The target is a ribosomal protein L7Ae/L30e/S12e/Gadd45 domain-containing protein from Synergistota.

Target sequence: MMVAAAESLLSMVGLAKRAGVLQIGQDKIKSQLAQGESLLILFAEGAESSFYRSLVKGRYAEKCTIRVLGGISGTDLSAAVGSGNVKVVALPLRSGFAASVSKLLAEGGIEFE

Starting minibinder: MSDLEILLEAYEGFLKYLREEFRDSEGRERRRRKEREFEKDFKKYFPDRWEEFQRELRRRRRRRRR

Structure prediction before any mutation:
Amino acid sequence: MMVAAAESLLSMVGLAKRAGVLQIGQDKIKSQLAQGESLLILFAEGAESSFYRSLVKGRYAEKCTIRVLGGISGTDLSAAVGSGNVKVVALPLRSGFAASVSKLLAEGGIEFE
Amino acid sequence: MSDLEILLEAYEGFLKYLREEFRDSEGRERRRRKEREFEKDFKKYFPDRWEEFQRELRRRRRRRRR
Repeated sequence: MMVAAAESLLSMVGLAKRAGVLQIGQDKIKSQLAQGESLLILFAEGAESSFYRSLVKGRYAEKCTIRVLGGISGTDLSAAVGSGNVKVVALPLRSGFAASVSKLLAEGGIEFE
Repeated sequence: MSDLEILLEAYEGFLKYLREEFRDSEGRERRRRKEREFEKDFKKYFPDRWEEFQRELRRRRRRRRR
């Protein structure tokens, strides 16, 4: 049974996309980081890649929050976004959605450091 | 904290974000449009919380307009 926080998280991701603040995919996120944005970056579980490793080991680790979504697959994330093959999304820390998503992650126990 | 409070925080934070992103002379109409779209989309994504969300928004709006 999926944890209720995971369902709320996925719905919040969908709402953030509709609101126009969700950054979808590695290329878009890299562009936002290059522009100096601070982001909450969310990887689907099992999608930890060289991009993930570069973020957590690099200079962005201090400016961004990077989380892996325990129990949420790339298939789940893709469905929430309405696009195929989505493995990572991000929210600007100043968007209001990032704080709420962080609370859902903490309360639901679905985040990894 | 309840899911409703988390959702209200997202809404209030989004409104603040909109005020910062659309500060120009024509930004008020763009902000109101996005605010209405958010409320419409909220019902789609959180139908079980929609009535409570609307009730709380009306209560908070009354207190701010005093």

All structures and binding effects described here are computed; none are measured.

Round 1 makes the edits I6Q and F14G, and the variant is predicted to bind far more weakly than the start. Originally, binder Ile6 lies against target Ser100, Lys103 and Leu104, and binder Phe14 against target Ala19, Val21 and Phe97. The variant cannot be placed reliably, plausibly because both hydrophobic side chains are gone.

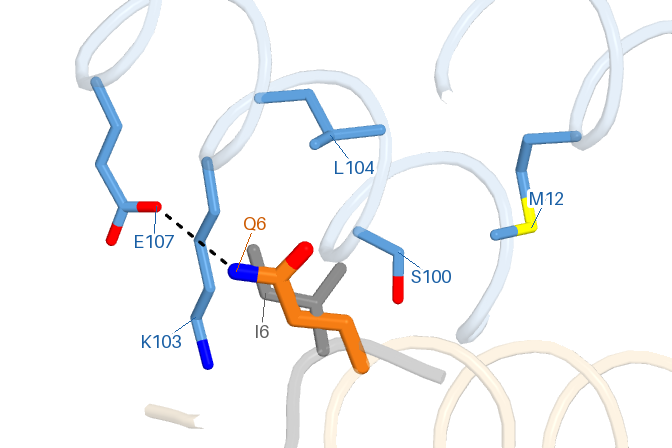
I6Q near target Ser100, Lys103 and Leu104, with the old side chain gray, the new one orange and target residues blue. Dashes in these pictures mark polar contacts in a single prediction; the text goes by what most predictions agree on, which may be fewer bonds.

Round 2 combines M1S with Y17E and greatly underperforms in silico. Binder Met1 only grazes the target, whereas Tyr17 rests on the target's Val21, Arg94 and Ser95. No dependable binding mode emerges, and trading that ring for a carboxylate is the likelier cause.

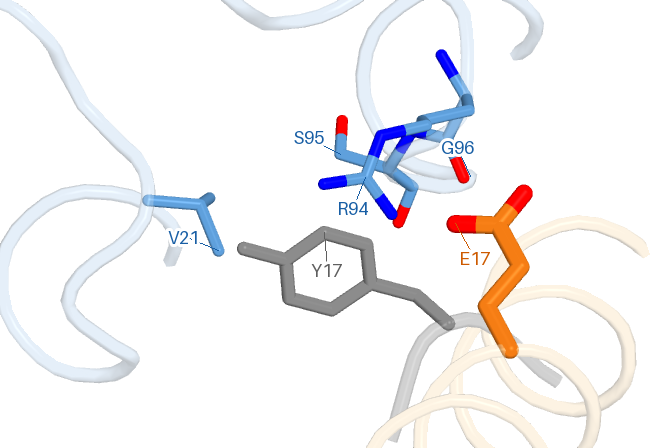
Y17E, overlaid on the earlier pose, beside target Val21, Arg94 and Ser95.

In round 3, I6W with D41E is computed to be strongly unfavorable. The variant's placement is uncertain. Tryptophan may crowd the site of binder Ile6, while lengthening binder Asp41 may disturb its salt bridge to target Arg18.

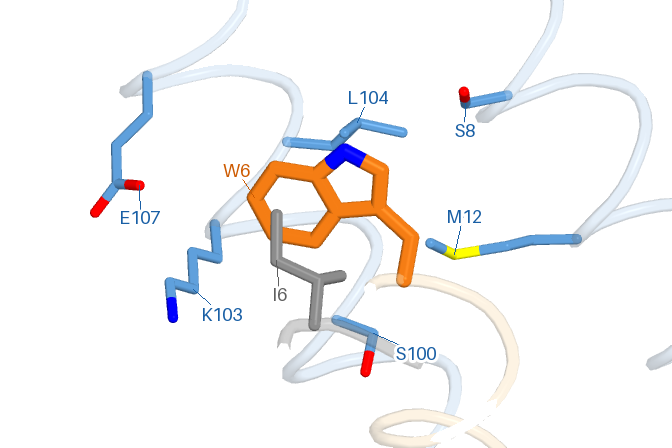
I6W among target Met12, Ser100, Lys103 and Leu104.

Round 4 pairs M1S with Y11F and is predicted to bind more tightly, becoming the running best. Binder Ser1 gives up methionine's faint contact with target Lys103 and Glu107, and neither ring at binder position 11 touches the target consistently. The contacts do not explain the gain.

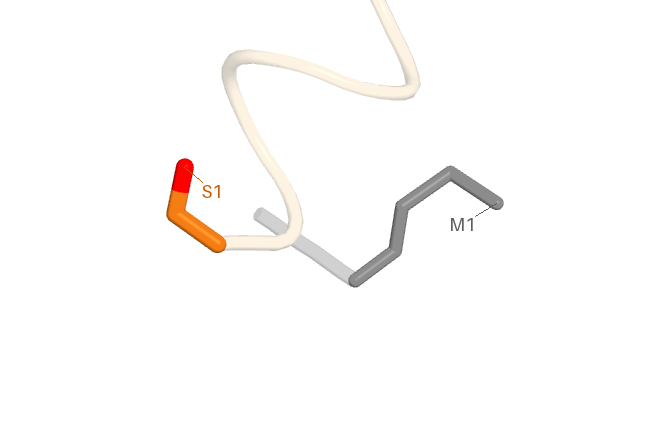
M1S, with the old binder overlaid on the new pose and no target residue close enough to draw.

Round 5 introduces G13P and Y17E, giving what is expected to be a much weaker binder. Binder Gly13 sits in the first helix, just brushing target Ser95 and Gly96, and proline could distort that helix. The binder also loses its Tyr17 ring again, and no reliable complex results.

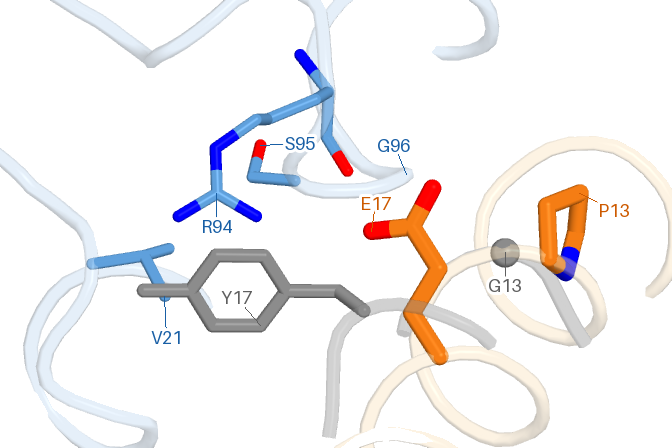
G13P and Y17E, overlaid on the earlier pose, near target Val21, Arg94, Ser95 and Gly96.

In round 6, E9D with Y45H is predicted to be very harmful. Binder Asp9 preserves the salt bridge to target Lys103, but His45 loses tyrosine's hold on the target's Ser11, Gly14, Leu15 and Arg18. Neighboring binder Phe46 also leaves target Ser8 and Met12. Histidine is probably too polar for this patch.

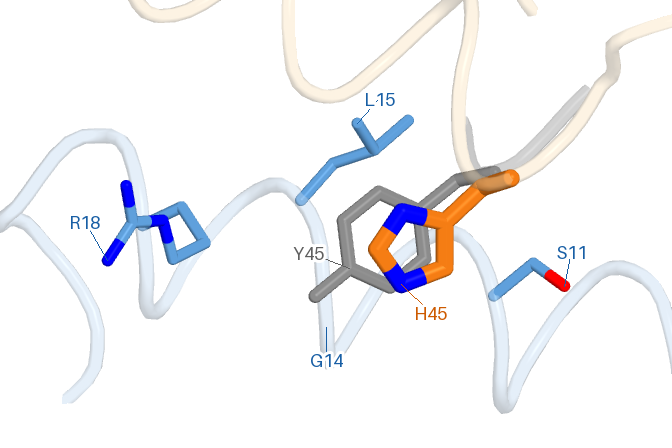
Y45H beside target Ser11, Gly14, Leu15 and Arg18.

Round 7, with I6A and E21K, underperforms by a wide margin in silico. Binder Ala6 still reaches target Ser100 and Leu104, though with less nonpolar surface. Binder Lys21 loses glutamate's salt bridge to target Arg94 and finds no replacement. Either the smaller side chain or the charge reversal could be responsible.

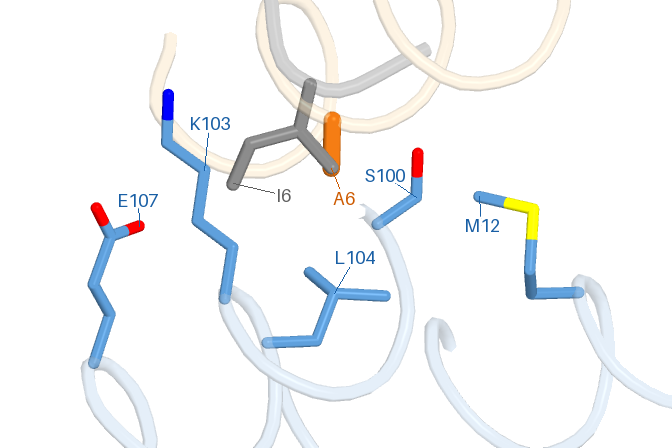
I6A near target Ser100, Lys103 and Leu104.

D41H and F46L, in round 8, are together computed to be highly unfavorable. The binder loses the charge that pairs Asp41 with target Arg18, and the Phe46 ring that covers target Ser8, Ser11, Met12 and Leu15. Both losses may matter, but there is no trustworthy model of the new contacts.

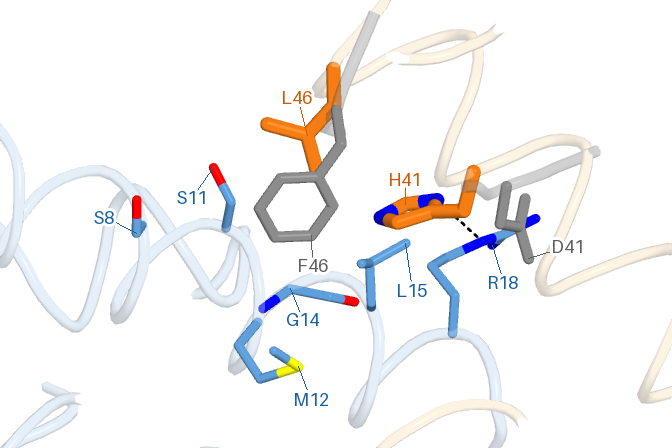
D41H and F46L with target Ser8, Met12, Leu15 and Arg18.

Round 9 brings D3M and F14Y, which outperform the running best in silico and are carried forward. Binder Asp3 has no lasting contact, whereas Met3 reaches target Ser8 and Leu104. Binder Tyr14 keeps the ring against target Ala19 and Phe97 and adds a hydrogen bond to the Ala19 backbone. Extra nonpolar burial and a well-placed hydroxyl may both contribute.

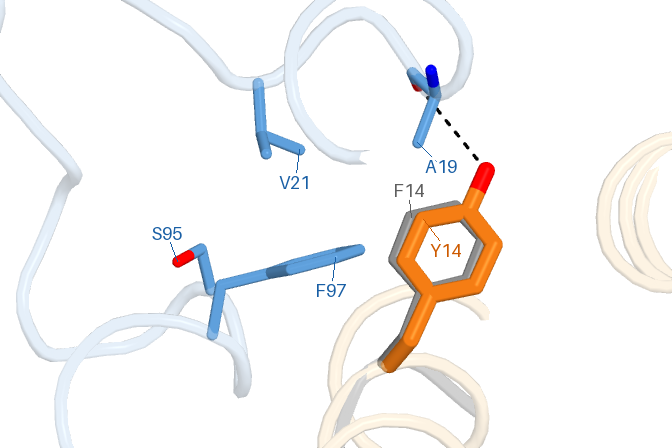
F14Y beside target Ala19, Val21 and Phe97.

In round 10, I6L and E20R leave predicted binding about the same and are not kept. Binder Leu6 reproduces isoleucine's contacts, as might be expected from a hydrophobe of equal size. Binder position 20, previously out of contact, now puts a positive charge near target Arg94 without evident net cost.

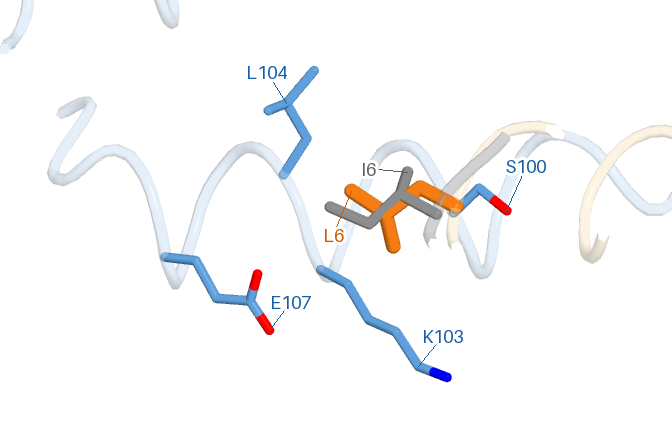
I6L near target Ser100, Lys103 and Leu104.

Round 11 makes F42H and Y45S, and the result is predicted to bind much more weakly. Binder Phe42 only skims target Leu15, but binder Tyr45 covers that residue and its neighbors. The variant has no well-defined placement, suggesting that more polar side chains suit this surface poorly.

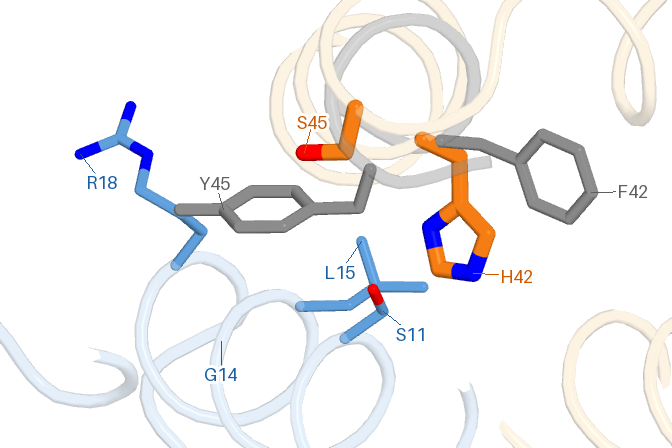
F42H and Y45S, overlaid on the earlier pose, near target Ser11, Gly14, Leu15 and Arg18.

Round 12 joins E9Y to E21D and underperforms in silico. Binder Tyr9 exchanges the salt bridge with target Lys103 for contact with target Ala99, while binder Asp21 still pairs with target Arg94. The bulky ring or the shorter acid may fit less well, but the contacts do not settle which.

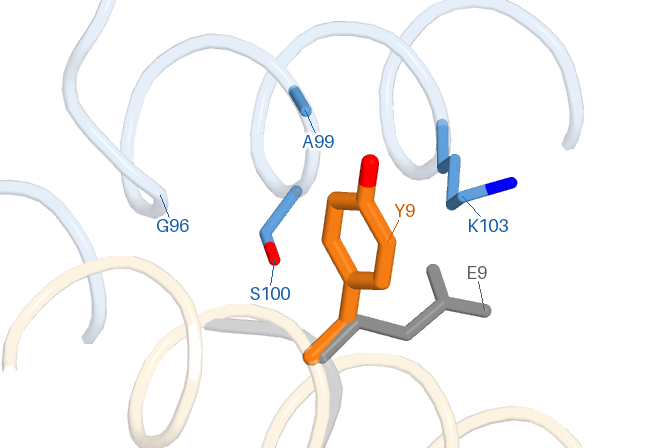
E9Y beside target Ala99, Ser100 and Lys103.

With F42V and Y45L, round 13 is expected to give a stronger binder, which becomes the running best. Binder Val42 settles against target Leu15, which phenylalanine hardly reaches. Binder Leu45 keeps target Gly14 and Leu15 while releasing Ser11 and Arg18. Elsewhere, binder Met3 shifts to target Met12, and binder Ser1 gains a hydrogen bond to target Glu107. Smaller side chains that remain hydrophobic may let the helices seat better.

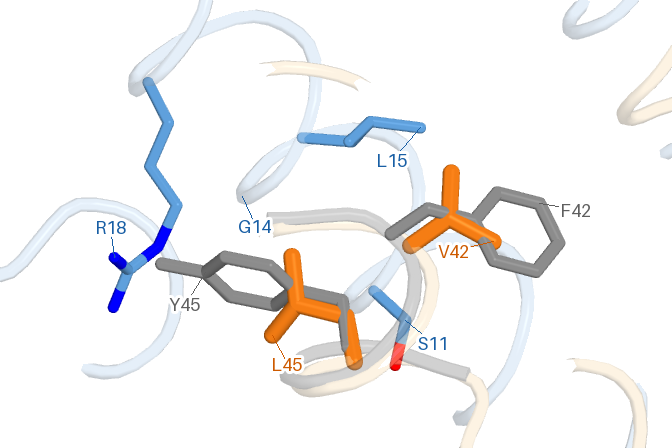
F42V and Y45L with target Ser11, Gly14, Leu15 and Arg18.

In round 14, Y17Q with F46Y is predicted to be harmful. Binder Tyr46 broadens its contacts and hydrogen-bonds to the backbone of target Ser8 and Met12. However, binder Gln17 retains only a glancing contact with target Val21, and the binder loses its salt bridge to target Arg94 and its hydrogen bond to target Ala19. These losses appear to outweigh the gains.

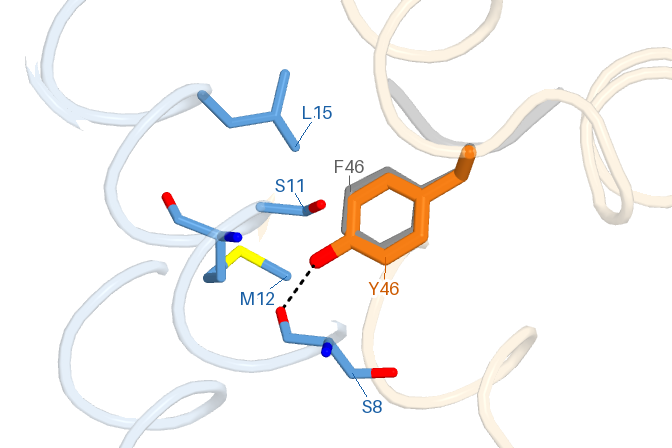
F46Y among target Ser8, Ser11, Met12 and Leu15.

Round 15 tries I6L with K43R, a pair computed to be neutral, so the running best stands. Binder Leu6 keeps isoleucine's contacts and adds target Lys103. Neither lysine nor arginine at binder position 43 engages the target, consistent with a conservative exchange.

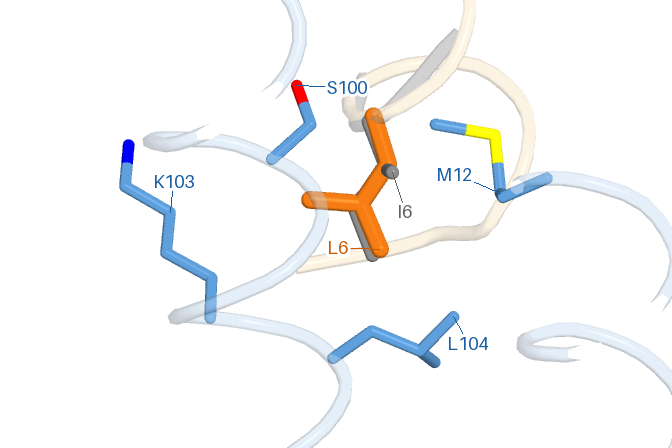
I6L near target Met12, Ser100, Lys103 and Leu104.

E9I and R66E, in round 16, are predicted to be harmless but are not retained. Binder Ile9 lies against target Ala99, Ser100 and Lys103, and this packing may offset the lost salt bridge. Binder position 66 has no persistent target contact with either charge.

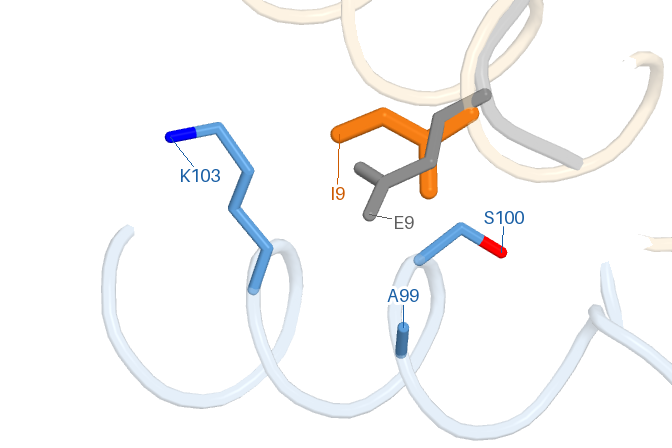
E9I beside target Ala99, Ser100 and Lys103.

Round 17 combines I6L with R23P and roughly matches the running best in silico, without replacing it. Binder Leu6 again adds contact with target Lys103. Binder position 23 lies in a loop and engages the target neither before nor after, which may be why proline is tolerated.

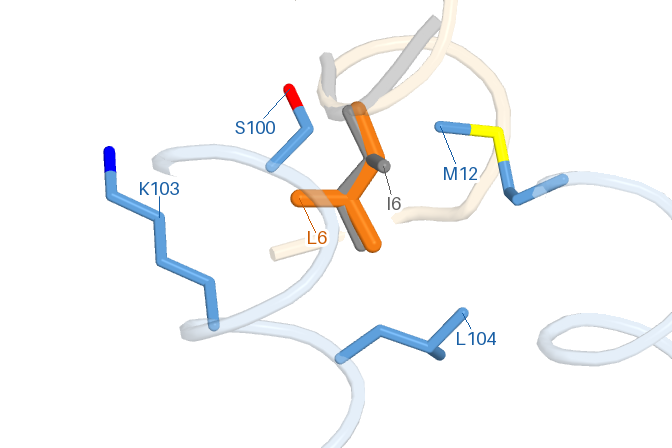
I6L with target Met12, Ser100, Lys103 and Leu104.

In round 18, I6V and L45F make little difference to predicted binding and are not adopted. Binder Val6 preserves the contacts with target Ser100 and Leu104. Binder Phe45 extends leucine's footprint to target Ser11 and Arg18, yet the broader contact brings the pair no net advantage.

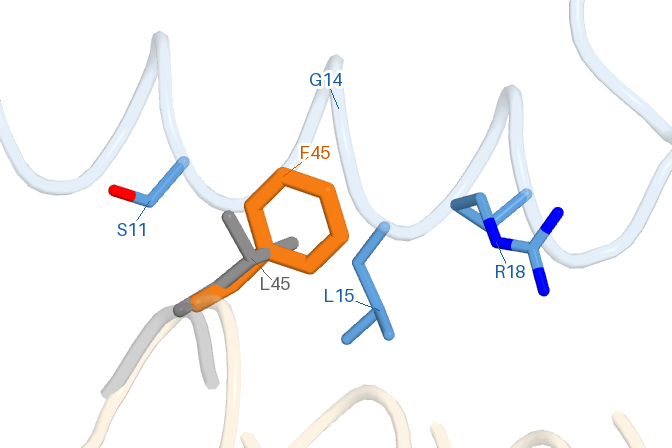
L45F beside target Ser11, Gly14, Leu15 and Arg18.

The overall best design comes from round 13. It carries M1S, D3M, Y11F, F14Y, F42V and Y45L, has a confidently modelled interface, and is predicted to bind far more tightly than the start.

Final sequence: SSMLEILLEAFEGYLKYLREEFRDSEGRERRRRKEREFEKDVKKLFPDRWEEFQRELRRRRRRRRR

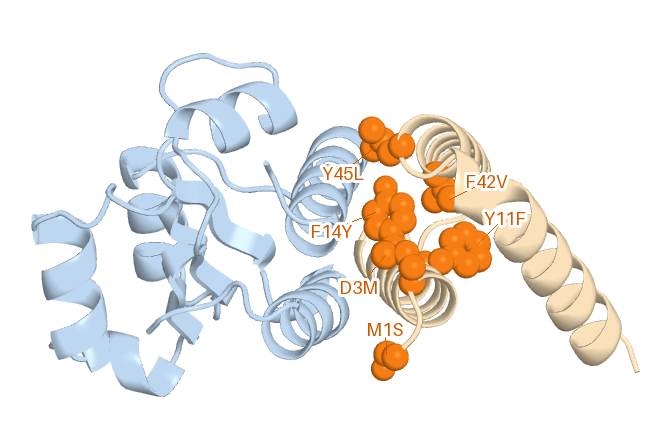
The final complex, with the target pale blue, the binder pale orange and side chains that differ from the start as orange spheres.

The predictions favor a binder that covers the target's Met12, Leu15, Phe97 and Leu104 with nonpolar side chains and offers acids to its nearby arginines. On the binder's first helix, position 6 suits a medium aliphatic residue: isoleucine, leucine or valine. Positions 14 and 17 suit aromatic rings, with Tyr14 also bonding to the target backbone, and Met3 adds hydrophobic contact. On and just after the second helix, binder Phe38, Val42, Leu45 and Phe46 cover the region around target Leu15 and Met12, with phenylalanine also tolerated at 45. Binder Glu21 and Asp41 pair with target Arg94 and Arg18, respectively, whereas binder Glu9 can give way to isoleucine.

Because the edits come in pairs, these individual preferences remain inferences. The predictions argue against very small, polar or oversized residues at binder position 6, removing the rings at 14 or 17, histidine or serine at 45, proline within the first helix, and giving up the acids that face the target's arginines.